Biochemist: The target is the terminase small subunit from Emiliania huxleyi.

Target sequence: MESLETIQAALVADPGNAQQTAHKGEVVTALKARLAEVMAKLENDTDNEEMLTLAADLGEVIENAEK

Starting antibody Fv: VH: QVQLVESGGGLVKPGGSLRLSCAASGFTFSFNIMNWVRQAPGKGLEWVGRINPKPLDYTTDHAAPVKGRFAISRDDSENTLYLQMNSLKTEDTAVYYCTTRYLDRRRGRRRSKLVWGQGTMVTVSS VL: DIQMTQSPSSLSASVGDRVTITCRAGQSIPITVNWYQQKPGKAPKLLIYATSKLESGVPSRFSGSGSGTDFTLTISSLQREDFATYYCQQSSKNRSFGGGTKVEIK

Predicted starting complex, target first:
């Protein structure tokens, strides 16, 4: 399975790669869906440190991918 | 240095409107659930409402006494939380705080912490 | 909104006393409760979260317990600096607070 890090490295080397650009979009969309699931759990369990950690980690990865 | 700073308080007549701001720094604002809490002079703490972050479509919830009169919004690009207060009543007189749980990563162990602003005073009086 | 009923509303105690404050949820939600200390002119300070977990930097004489609808904050040996008002808060849904307990030292 190709990681987001591998996709981003390929796009640094070839910014016009349409296949890798589309693949990055699919991965980022999946990460956003996962983050929404985590946030829904936090809404009803606001002190859950595992979910807080996961939300922060997912948020950071998404922000980096979209810059 | 995690910080929340409220502003925009002041004196307003009943029926008037006021908008409060809460400026955030030192944590990733765009993924936090943000809350407003108030405290009338000499009285207890009262939860006012919350706003969810973008992954939950910025949905909000409010305490019954302010529902329909207050609206919570946020601007993630400015790291700022807002409270729009309309149809103000004398019983809305209070210090208003913003507060959130954030993840403190700087100690090598990840711990959630609660941060409060210092508050901004709203006085509703004739 | 779910009502949190806190008792007593005030109490007087001596340094060294064991102090117990209770909070009752109007129904078997929430799952957890937070406890706060507030001194005059200051923002509230979190003491206990998730019903029983001690916040960093809070003295171990503070403890929390409970489940279902009944929750307790205990100060095992009251100190002069513990003169304050204490609040419980449900940590889910409406996040409502109890009415507070003012602790006065004799």
């Amino acid at each position: 399975m190709e990681s987001l890090e591998t996709i981003q490295a390929a796009l640094v080397a070839d910014p016009g790669n349409a296949q890798q650009t589309a693949h990055k979009g699919e991965v980022v969309t999946a990460l956003k869906a996962r983050l929404a699931e985590v946030m829904a759990k936090l809404e009803n369990d606001t002190d859950n440190e595992e979910m807080l950690t996961l939300a922060a980690d997912l948020g950071e990865v998404i922000e980096n991918a979209e810059k | 240095q995690v910080q929340l700073v409220e502003s925009g308080g002041g004196l307003v007549k009943p029926g008037g409107s006021l908008r409060l701001s809460c400026a955030a720094s030192g944590f990733t604002f765009s993924f936090n659930i943000m809350n407003w809490v108030r405290q009338a002079p000499g009285k207890g703490l009262e939860w006012v409402g919350r706003i969810n972050p973008k992954p939950l479509d910025y949905t909000t919830d409010h305490a019954a006494p302010v529902k329909g009169r207050f609206a919570i919004s946020r601007d993630d690009s400015e790291n700022t939380l807002y409270l729009q207060m309309n149809s103000l009543k004398t019983e809305d007189t209070a210090v208003y705080y913003c507060t959130t749980r954030y993840l403190d990563r700087r100690r090598g162990r990840r711990r959630s912490k609660l941060v409060w602003g210092q508050g901004t005073m709203v006085t509703v009086s004739s | 909104d779910i009502q949190m009923t806190q008792s007593p509303s005030s109490l007087s105690a001596s340094v060294g006393d064991r102090v117990t404050i209770t909070c009752r949820a109007g129904q078997s939600i929430p799952i957890t409760v937070n406890w706060y200390q507030q001194k005059p002119g200051k923002a509230p300070k979190l003491l206990i979260y998730a019903t029983s977990k001690l916040e960093s930097g809070v003295p171990s004489r503070f403890s929390g317990s409970g489940s279902g609808t009944d929750f307790t904050l205990t100060i095992s040996s009251l100190q002069r600096e513990d003169f304050a008002t204490y609040y419980c808060q449900q940590s889910s849904k409406n996040r409502s607070f109890g009415g507070g307990t003012k602790v006065e030292i004799k």

Structural biologist: All structures and binding outcomes here are computed, and none is measured.

Biochemist: Numbering each chain sequentially, what comes of heavy proline 55 to valine, heavy leucine 56 to arginine, light serine 92 to asparagine and light lysine 93 to arginine?

Structural biologist: This variant is predicted to bind better than the start and becomes the best design so far. In CDR-H2, Val55 keeps the target's Leu35 and Ala36 and trades Met39 for Lys32. Heavy Arg56 still packs on Met39 and Ala40, adding Ala36 and a salt bridge to Glu43. In CDR-L3, Arg93 turns a glancing contact with Glu43 into a salt bridge and a backbone hydrogen bond, while Asn92 stays peripheral. Pairing that acid with positive charge probably helps, though no mutation is isolated.

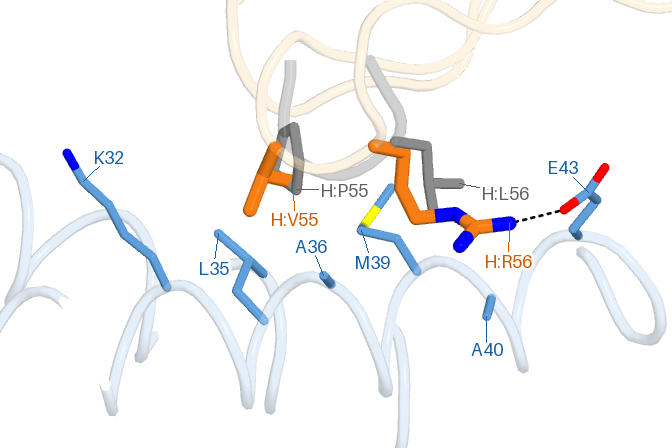
Heavy leucine 56 to arginine and proline 55 to valine near the target's Leu35, Met39 and Glu43, with old side chains gray, new ones orange and target residues blue. Here and below, any dashes link polar atoms that lie close in one sampled model; the text counts only contacts that most of the models share.

Biochemist: What about heavy serine 112 to isoleucine?

Structural biologist: It is predicted to bind better, so it carries forward. In CDR-H3, serine packs against the target's Leu52, whereas isoleucine covers Glu49 too, plausibly burying more nonpolar surface. Light Arg95 also gains a salt bridge to the target's Asp47.

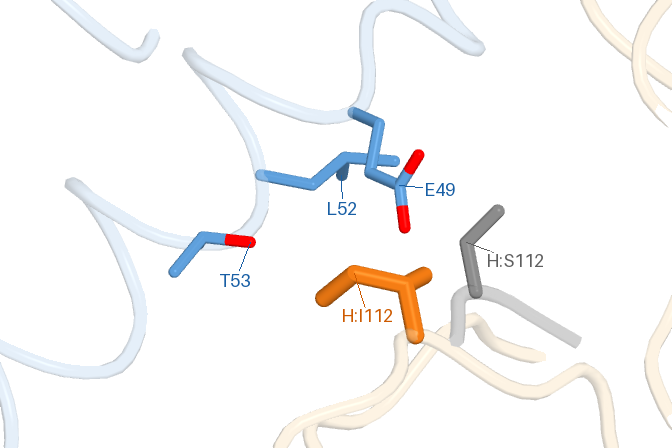
Heavy serine 112 to isoleucine beside the target's Glu49, Leu52 and Thr53.

Biochemist: And heavy arginine 50 to glycine, proline 53 to arginine and valine 55 to asparagine, with light lysine 53 to proline?

Structural biologist: The variant is predicted to bind far worse, with no reliable placement on the target. Heavy Pro53 and Val55 normally cover the target's Met39 and Leu35, a greasy patch that may disfavor polar replacements. The other two positions make only marginal contact, though glycine and proline could disturb their backbone.

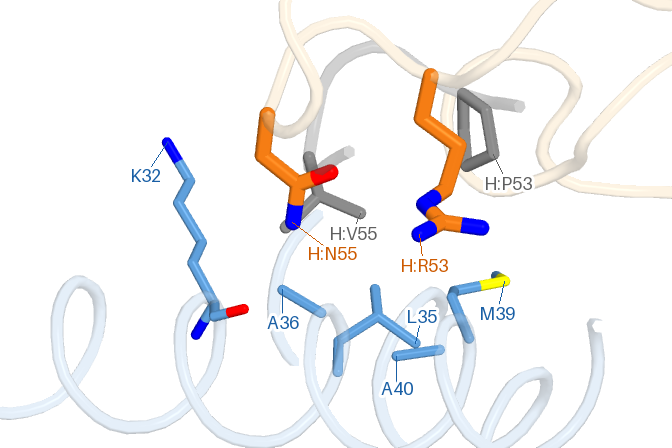
Heavy valine 55 to asparagine and proline 53 to arginine, laid onto the earlier design's pose near the target's Leu35, Ala36 and Met39.

Biochemist: Take heavy isoleucine 33 to glutamate and isoleucine 112 to leucine, plus light tyrosine 49 to leucine and arginine 95 to valine.

Structural biologist: These are predicted to bind far worse, and the pose is uncertain. Heavy Glu33 puts charge where isoleucine meets the target's Met39. The light mutations remove the groups bonding to the target's Glu49, Thr46 and Asp47. Any of these could matter, so the conservative Leu112 cannot be judged separately.

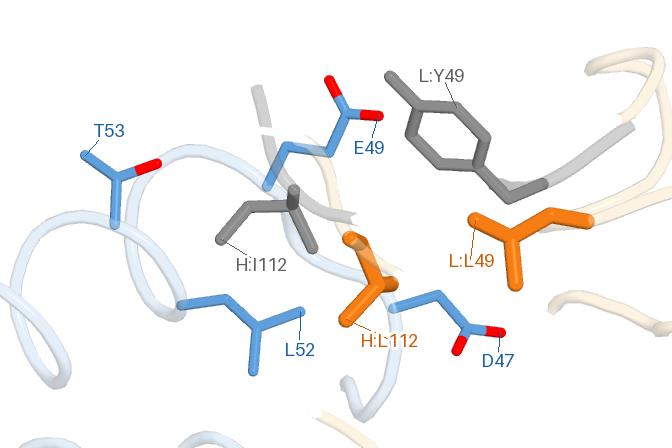
Heavy isoleucine 112 to leucine and light tyrosine 49 to leucine near the target's Asp47, Glu49 and Leu52.

Biochemist: How does heavy proline 53 to phenylalanine fare with light proline 30 to phenylalanine?

Structural biologist: The pair is predicted to bind worse. Heavy Phe53 adds the target's Leu35 to proline's Met39 contact, but heavy Phe31 loses the target's Ile62. Light position 30 has no consistent contact either way. The ring at 53 may crowd its neighbors, or losing the light proline may unsettle CDR-L1.

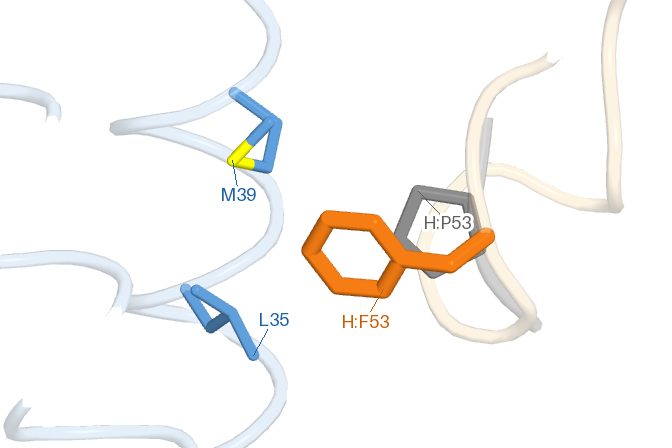
Heavy proline 53 to phenylalanine beside the target's Leu35 and Met39.

Biochemist: What about heavy valine 55 to tryptophan, arginine 56 to methionine, arginine 105 to tyrosine and arginine 110 to histidine?

Structural biologist: That combination is predicted to bind far worse, without a dependable pose. It removes the arginines that pair with the target's Glu43, Asp57 and Glu60, probably a costly change against so acidic a surface. Tryptophan may also be too large for valine's place beside the target's Leu35.

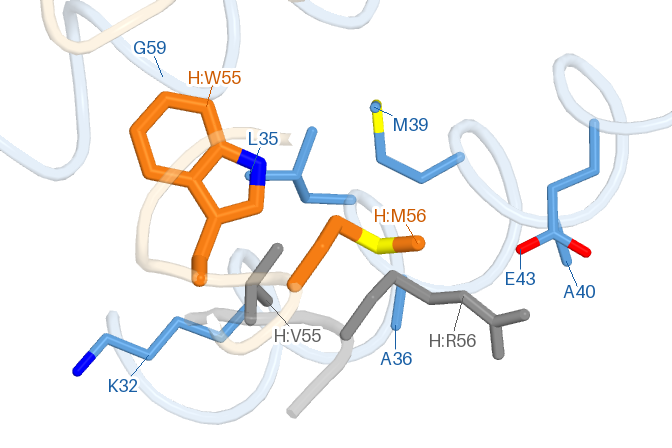
Heavy valine 55 to tryptophan and arginine 56 to methionine near the target's Leu35, Met39 and Glu43.

Biochemist: Suppose we make heavy phenylalanine 31 to alanine, valine 55 to asparagine and arginine 56 to alanine, with light serine 91 to aspartate.

Structural biologist: The result is predicted to bind worse. Heavy Ala31 loses the target's Leu35 and Ile62, Asn55 retains only Leu35, and Ala56 keeps Met39 but forfeits the Glu43 salt bridge. Light Asp91 preserves the hydrogen bonds to Thr46 but brings negative charge near the target's Asp45. Thinner packing and repulsion may both contribute.

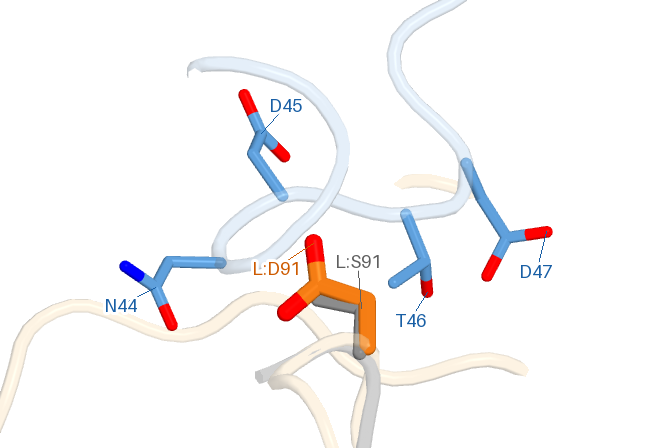
Light serine 91 to aspartate beside the target's Asp45, Thr46 and Asp47.

Biochemist: And heavy phenylalanine 31 to valine with light arginine 95 to lysine?

Structural biologist: This one is predicted to bind about the same and is not kept. In CDR-H1, Val31 holds the target's Gly59 but loses Leu35 and Ile62. Light Lys95 keeps the Asp47 salt bridge and loses the hydrogen bond to Thr46. A new hydrogen bond from heavy Ser30 to the target's Glu63 may compensate.

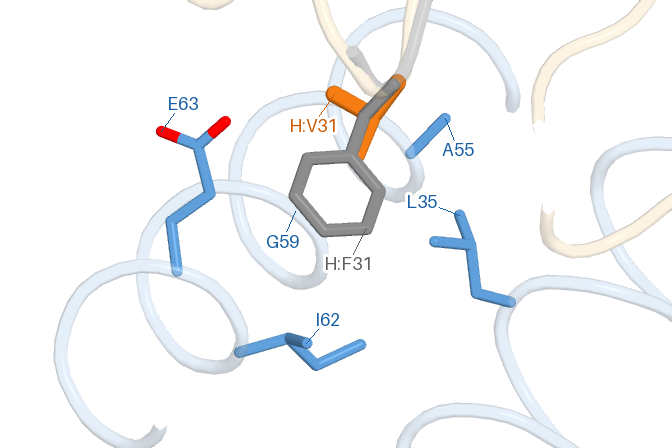
Heavy phenylalanine 31 to valine near the target's Leu35, Gly59 and Ile62.

Biochemist: What follows from heavy phenylalanine 31 to leucine, proline 53 to aspartate and arginine 110 to leucine, plus light arginine 95 to glutamine?

Structural biologist: It is predicted to bind far worse, and no trustworthy pose emerges. The charges pairing with the target's Asp57 and Asp47 disappear, and an acid replaces the proline lying against Met39. Those seem likelier causes than heavy Leu31, since valine appears tolerated there.

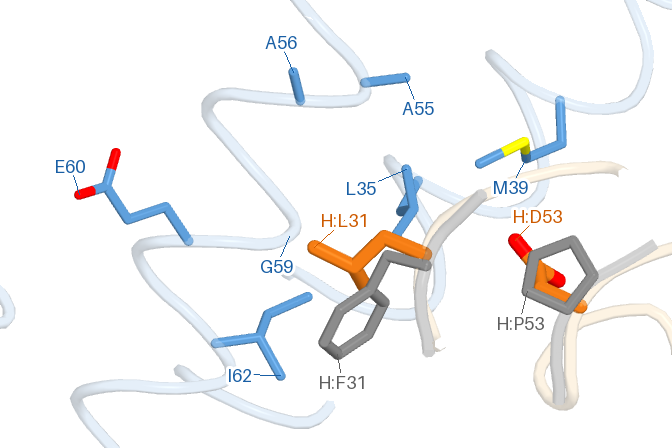
Heavy phenylalanine 31 to leucine and proline 53 to aspartate, laid onto the earlier design's pose near the target's Leu35, Met39 and Gly59.

Biochemist: Consider heavy valine 55 to proline, arginine 56 to tyrosine and isoleucine 112 to serine, with light asparagine 92 to serine.

Structural biologist: Together they are predicted to bind far worse, leaving the pose unresolved. Three restore starting residues, undoing changes that cover the target's Lys32, Glu49 and Asn44. Heavy Tyr56 is new and cannot make arginine's salt bridge to Glu43. It is a suspect, but the reversions may share the cost.

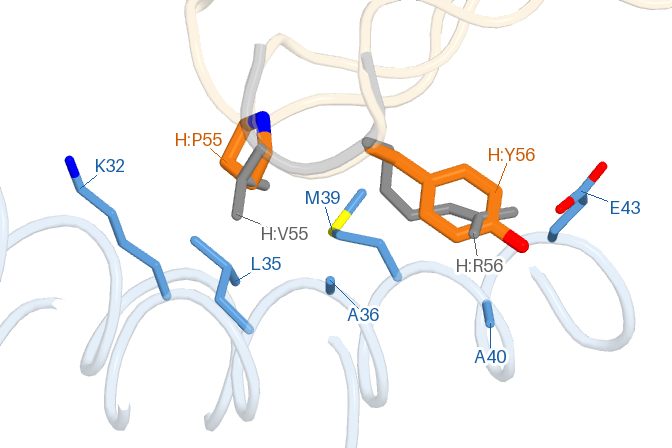
Heavy arginine 56 to tyrosine and valine 55 to proline near the target's Lys32, Met39 and Glu43.

Biochemist: How about heavy arginine 56 to lysine and arginine 110 to valine?

Structural biologist: These two are predicted to bind worse. Lys56 keeps the salt bridge to the target's Glu43 but loses Ala40. Val110 gives up the Asp57 salt bridge and merely grazes Thr53, while light Arg95 loses its bridge to Asp47. Weaker charge pairing is a plausible explanation.

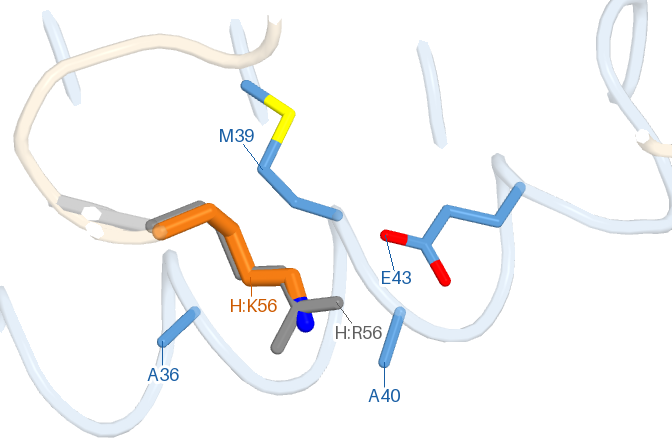
Heavy arginine 56 to lysine beside the target's Ala36, Met39, Ala40 and Glu43.

Biochemist: And heavy proline 53 to isoleucine with light asparagine 34 to serine?

Structural biologist: This variant is predicted to bind better and becomes the best design so far. Heavy Ile53 adds the target's Leu35 to Met39. In CDR-L1, Ser34 packs less on the target's Asp47 but keeps the hydrogen bond. Heavy Arg50 and Asn52 gain hydrogen bonds to the target backbone at Glu43 and Met39, respectively. Phe53 reaches the same residues and also costs heavy Phe31 its Ile62 contact, so isoleucine's smaller shape may matter, or the gain may come from Ser34.

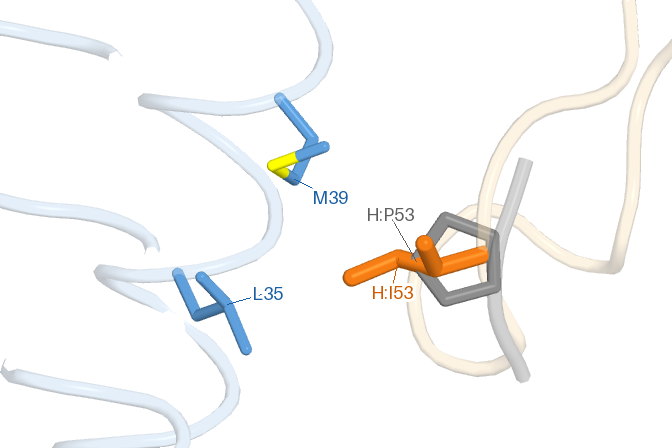
Heavy proline 53 to isoleucine beside the target's Leu35 and Met39.

Biochemist: What about heavy arginine 106 to serine with light tyrosine 49 to tryptophan?

Structural biologist: The pair is predicted to bind much as before and is left behind. Neither residue at heavy 106 touches the target consistently. In the light framework, Trp49 still packs on the target's Asp47 and Glu49 but loses tyrosine's hydrogen bond to Glu49, perhaps offset by new packing from light Lys53.

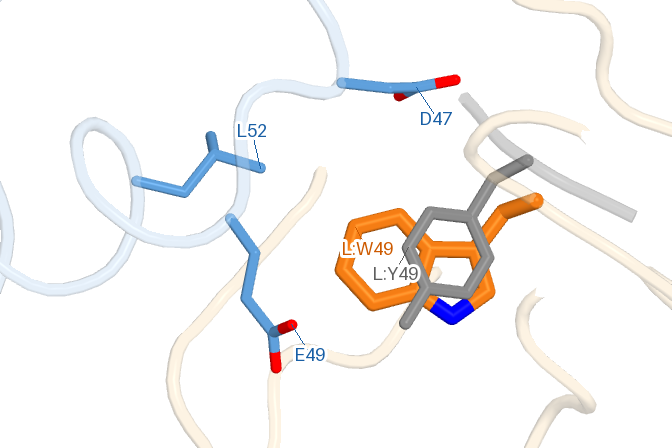
Light tyrosine 49 to tryptophan near the target's Asp47, Glu49 and Leu52.

Biochemist: Does heavy lysine 113 to glutamate change anything?

Structural biologist: It is predicted to bind about equally, so lysine stays. Neither side chain makes lasting target contact, which probably explains why reversing this charge matters so little.

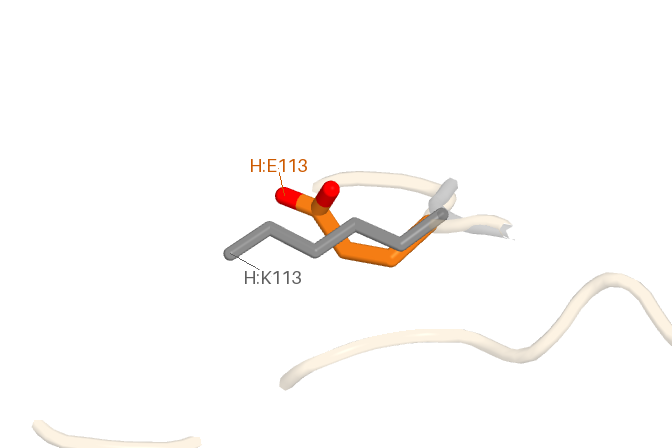
Heavy lysine 113 to glutamate, with no target residue close enough to draw.

Biochemist: And heavy asparagine 52 to glutamate with isoleucine 53 to valine?

Structural biologist: That is predicted to bind worse. Glu52 loses asparagine's hydrogen bonds to the target's Glu43 and Met39 backbone, and the shorter Val53 no longer reaches Leu35. Heavy Arg50 also lets go of Glu43. Glutamate lacks asparagine's side-chain donor and may repel Glu43, though the mutations are not separated.

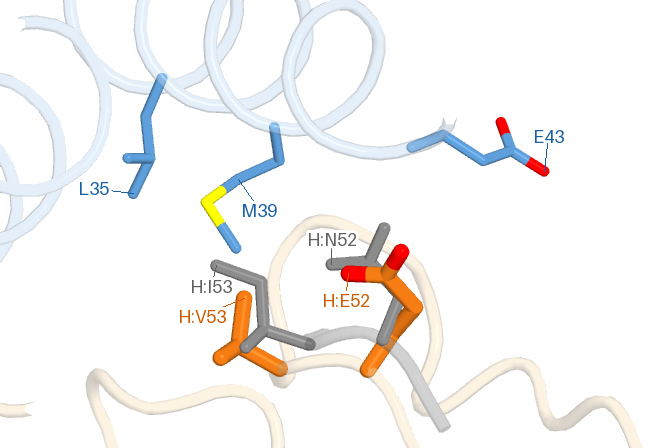
Heavy asparagine 52 to glutamate and isoleucine 53 to valine near the target's Leu35, Met39 and Glu43.

Biochemist: What does heavy leucine 114 to alanine do?

Structural biologist: It is predicted to bind no differently to speak of, and leucine remains. The position has no stable target contact before or after, and small packing losses at heavy Phe31 and Asn52 appear inconsequential.

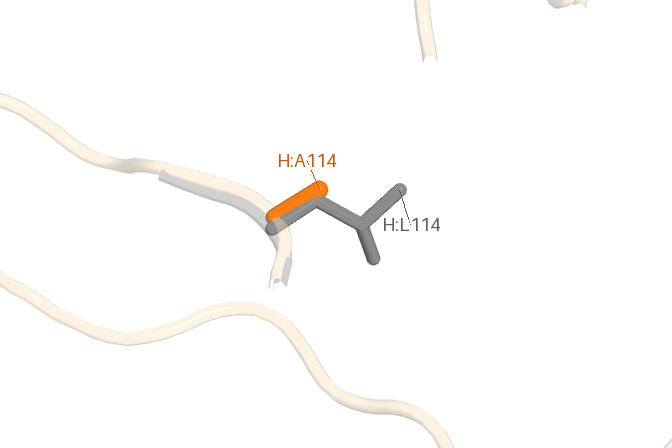
Heavy leucine 114 to alanine, with no target residue near enough to show.

Biochemist: And light tyrosine 49 to tryptophan alone?

Structural biologist: It is predicted to bind about the same, so tyrosine stays. Packing on the target's Asp47 and Glu49 again survives while the hydrogen bond goes, suggesting that bond is dispensable when a ring remains.

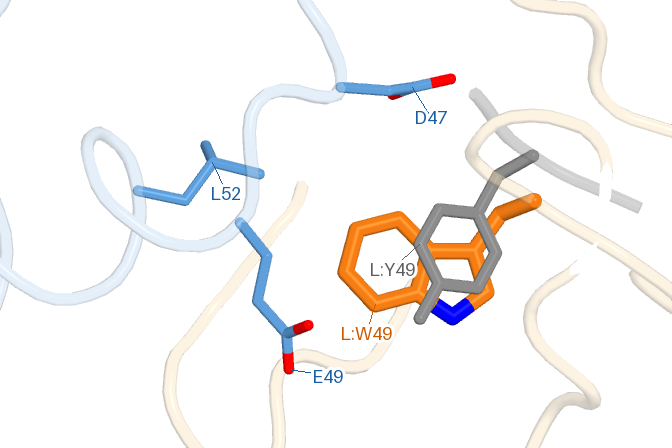
Light tyrosine 49 to tryptophan beside the target's Asp47, Glu49 and Leu52.

Biochemist: Which design is best overall?

Structural biologist: The one carrying heavy Ile53, Val55, Arg56 and Ile112 with light Ser34, Asn92 and Arg93. It is predicted to bind far better than the start, with a confidently modelled interface.

Final sequence: VH: QVQLVESGGGLVKPGGSLRLSCAASGFTFSFNIMNWVRQAPGKGLEWVGRINIKVRDYTTDHAAPVKGRFAISRDDSENTLYLQMNSLKTEDTAVYYCTTRYLDRRRGRRRIKLVWGQGTMVTVSS VL: DIQMTQSPSSLSASVGDRVTITCRAGQSIPITVSWYQQKPGKAPKLLIYATSKLESGVPSRFSGSGSGTDFTLTISSLQREDFATYYCQQSNRNRSFGGGTKVEIK

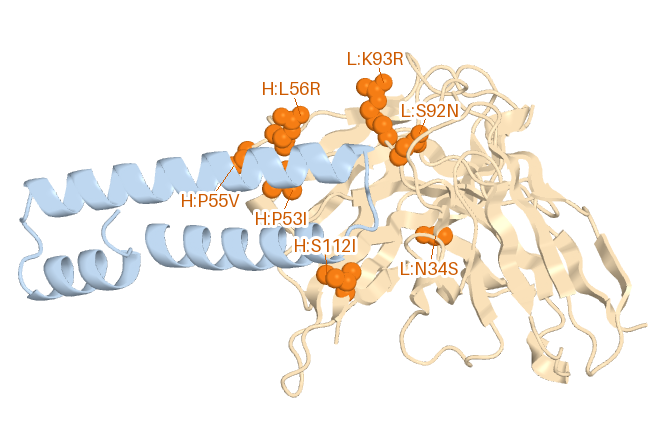
The final complex, with the target pale blue, the binder pale orange and side chains that differ from the start as orange spheres.

Biochemist: What does this target want from a binder?

Structural biologist: The predictions favor nonpolar packing bordered by positive charge. Heavy Ile33, Ile53 and Val55, all medium-sized aliphatic residues, cover the target's patch around Leu35 and Met39, with Phe31 alongside. Heavy Ile112 covers Leu52 and is the only gain traced to a single mutation.

For the target's acids, they favor heavy Arg56 at Glu43, Arg101 at Asp47, Arg105 at Asp57 and Glu60, and Arg110 at Asp57. Heavy Arg50 and Asn52 and light Ser34, Ser91 and Arg93 supply hydrogen bonds along the stretch from Met39 to Asp47. Light 49 accepts tyrosine or tryptophan, light 95 appears to accept arginine or lysine, and heavy 106, 113 and 114 seem tolerant.

The predictions disfavor removing the arginines that pair with acids, placing acids at heavy 52 or light 91, and putting charged or bulky residues against the nonpolar patch, although these warnings all come from combined mutations.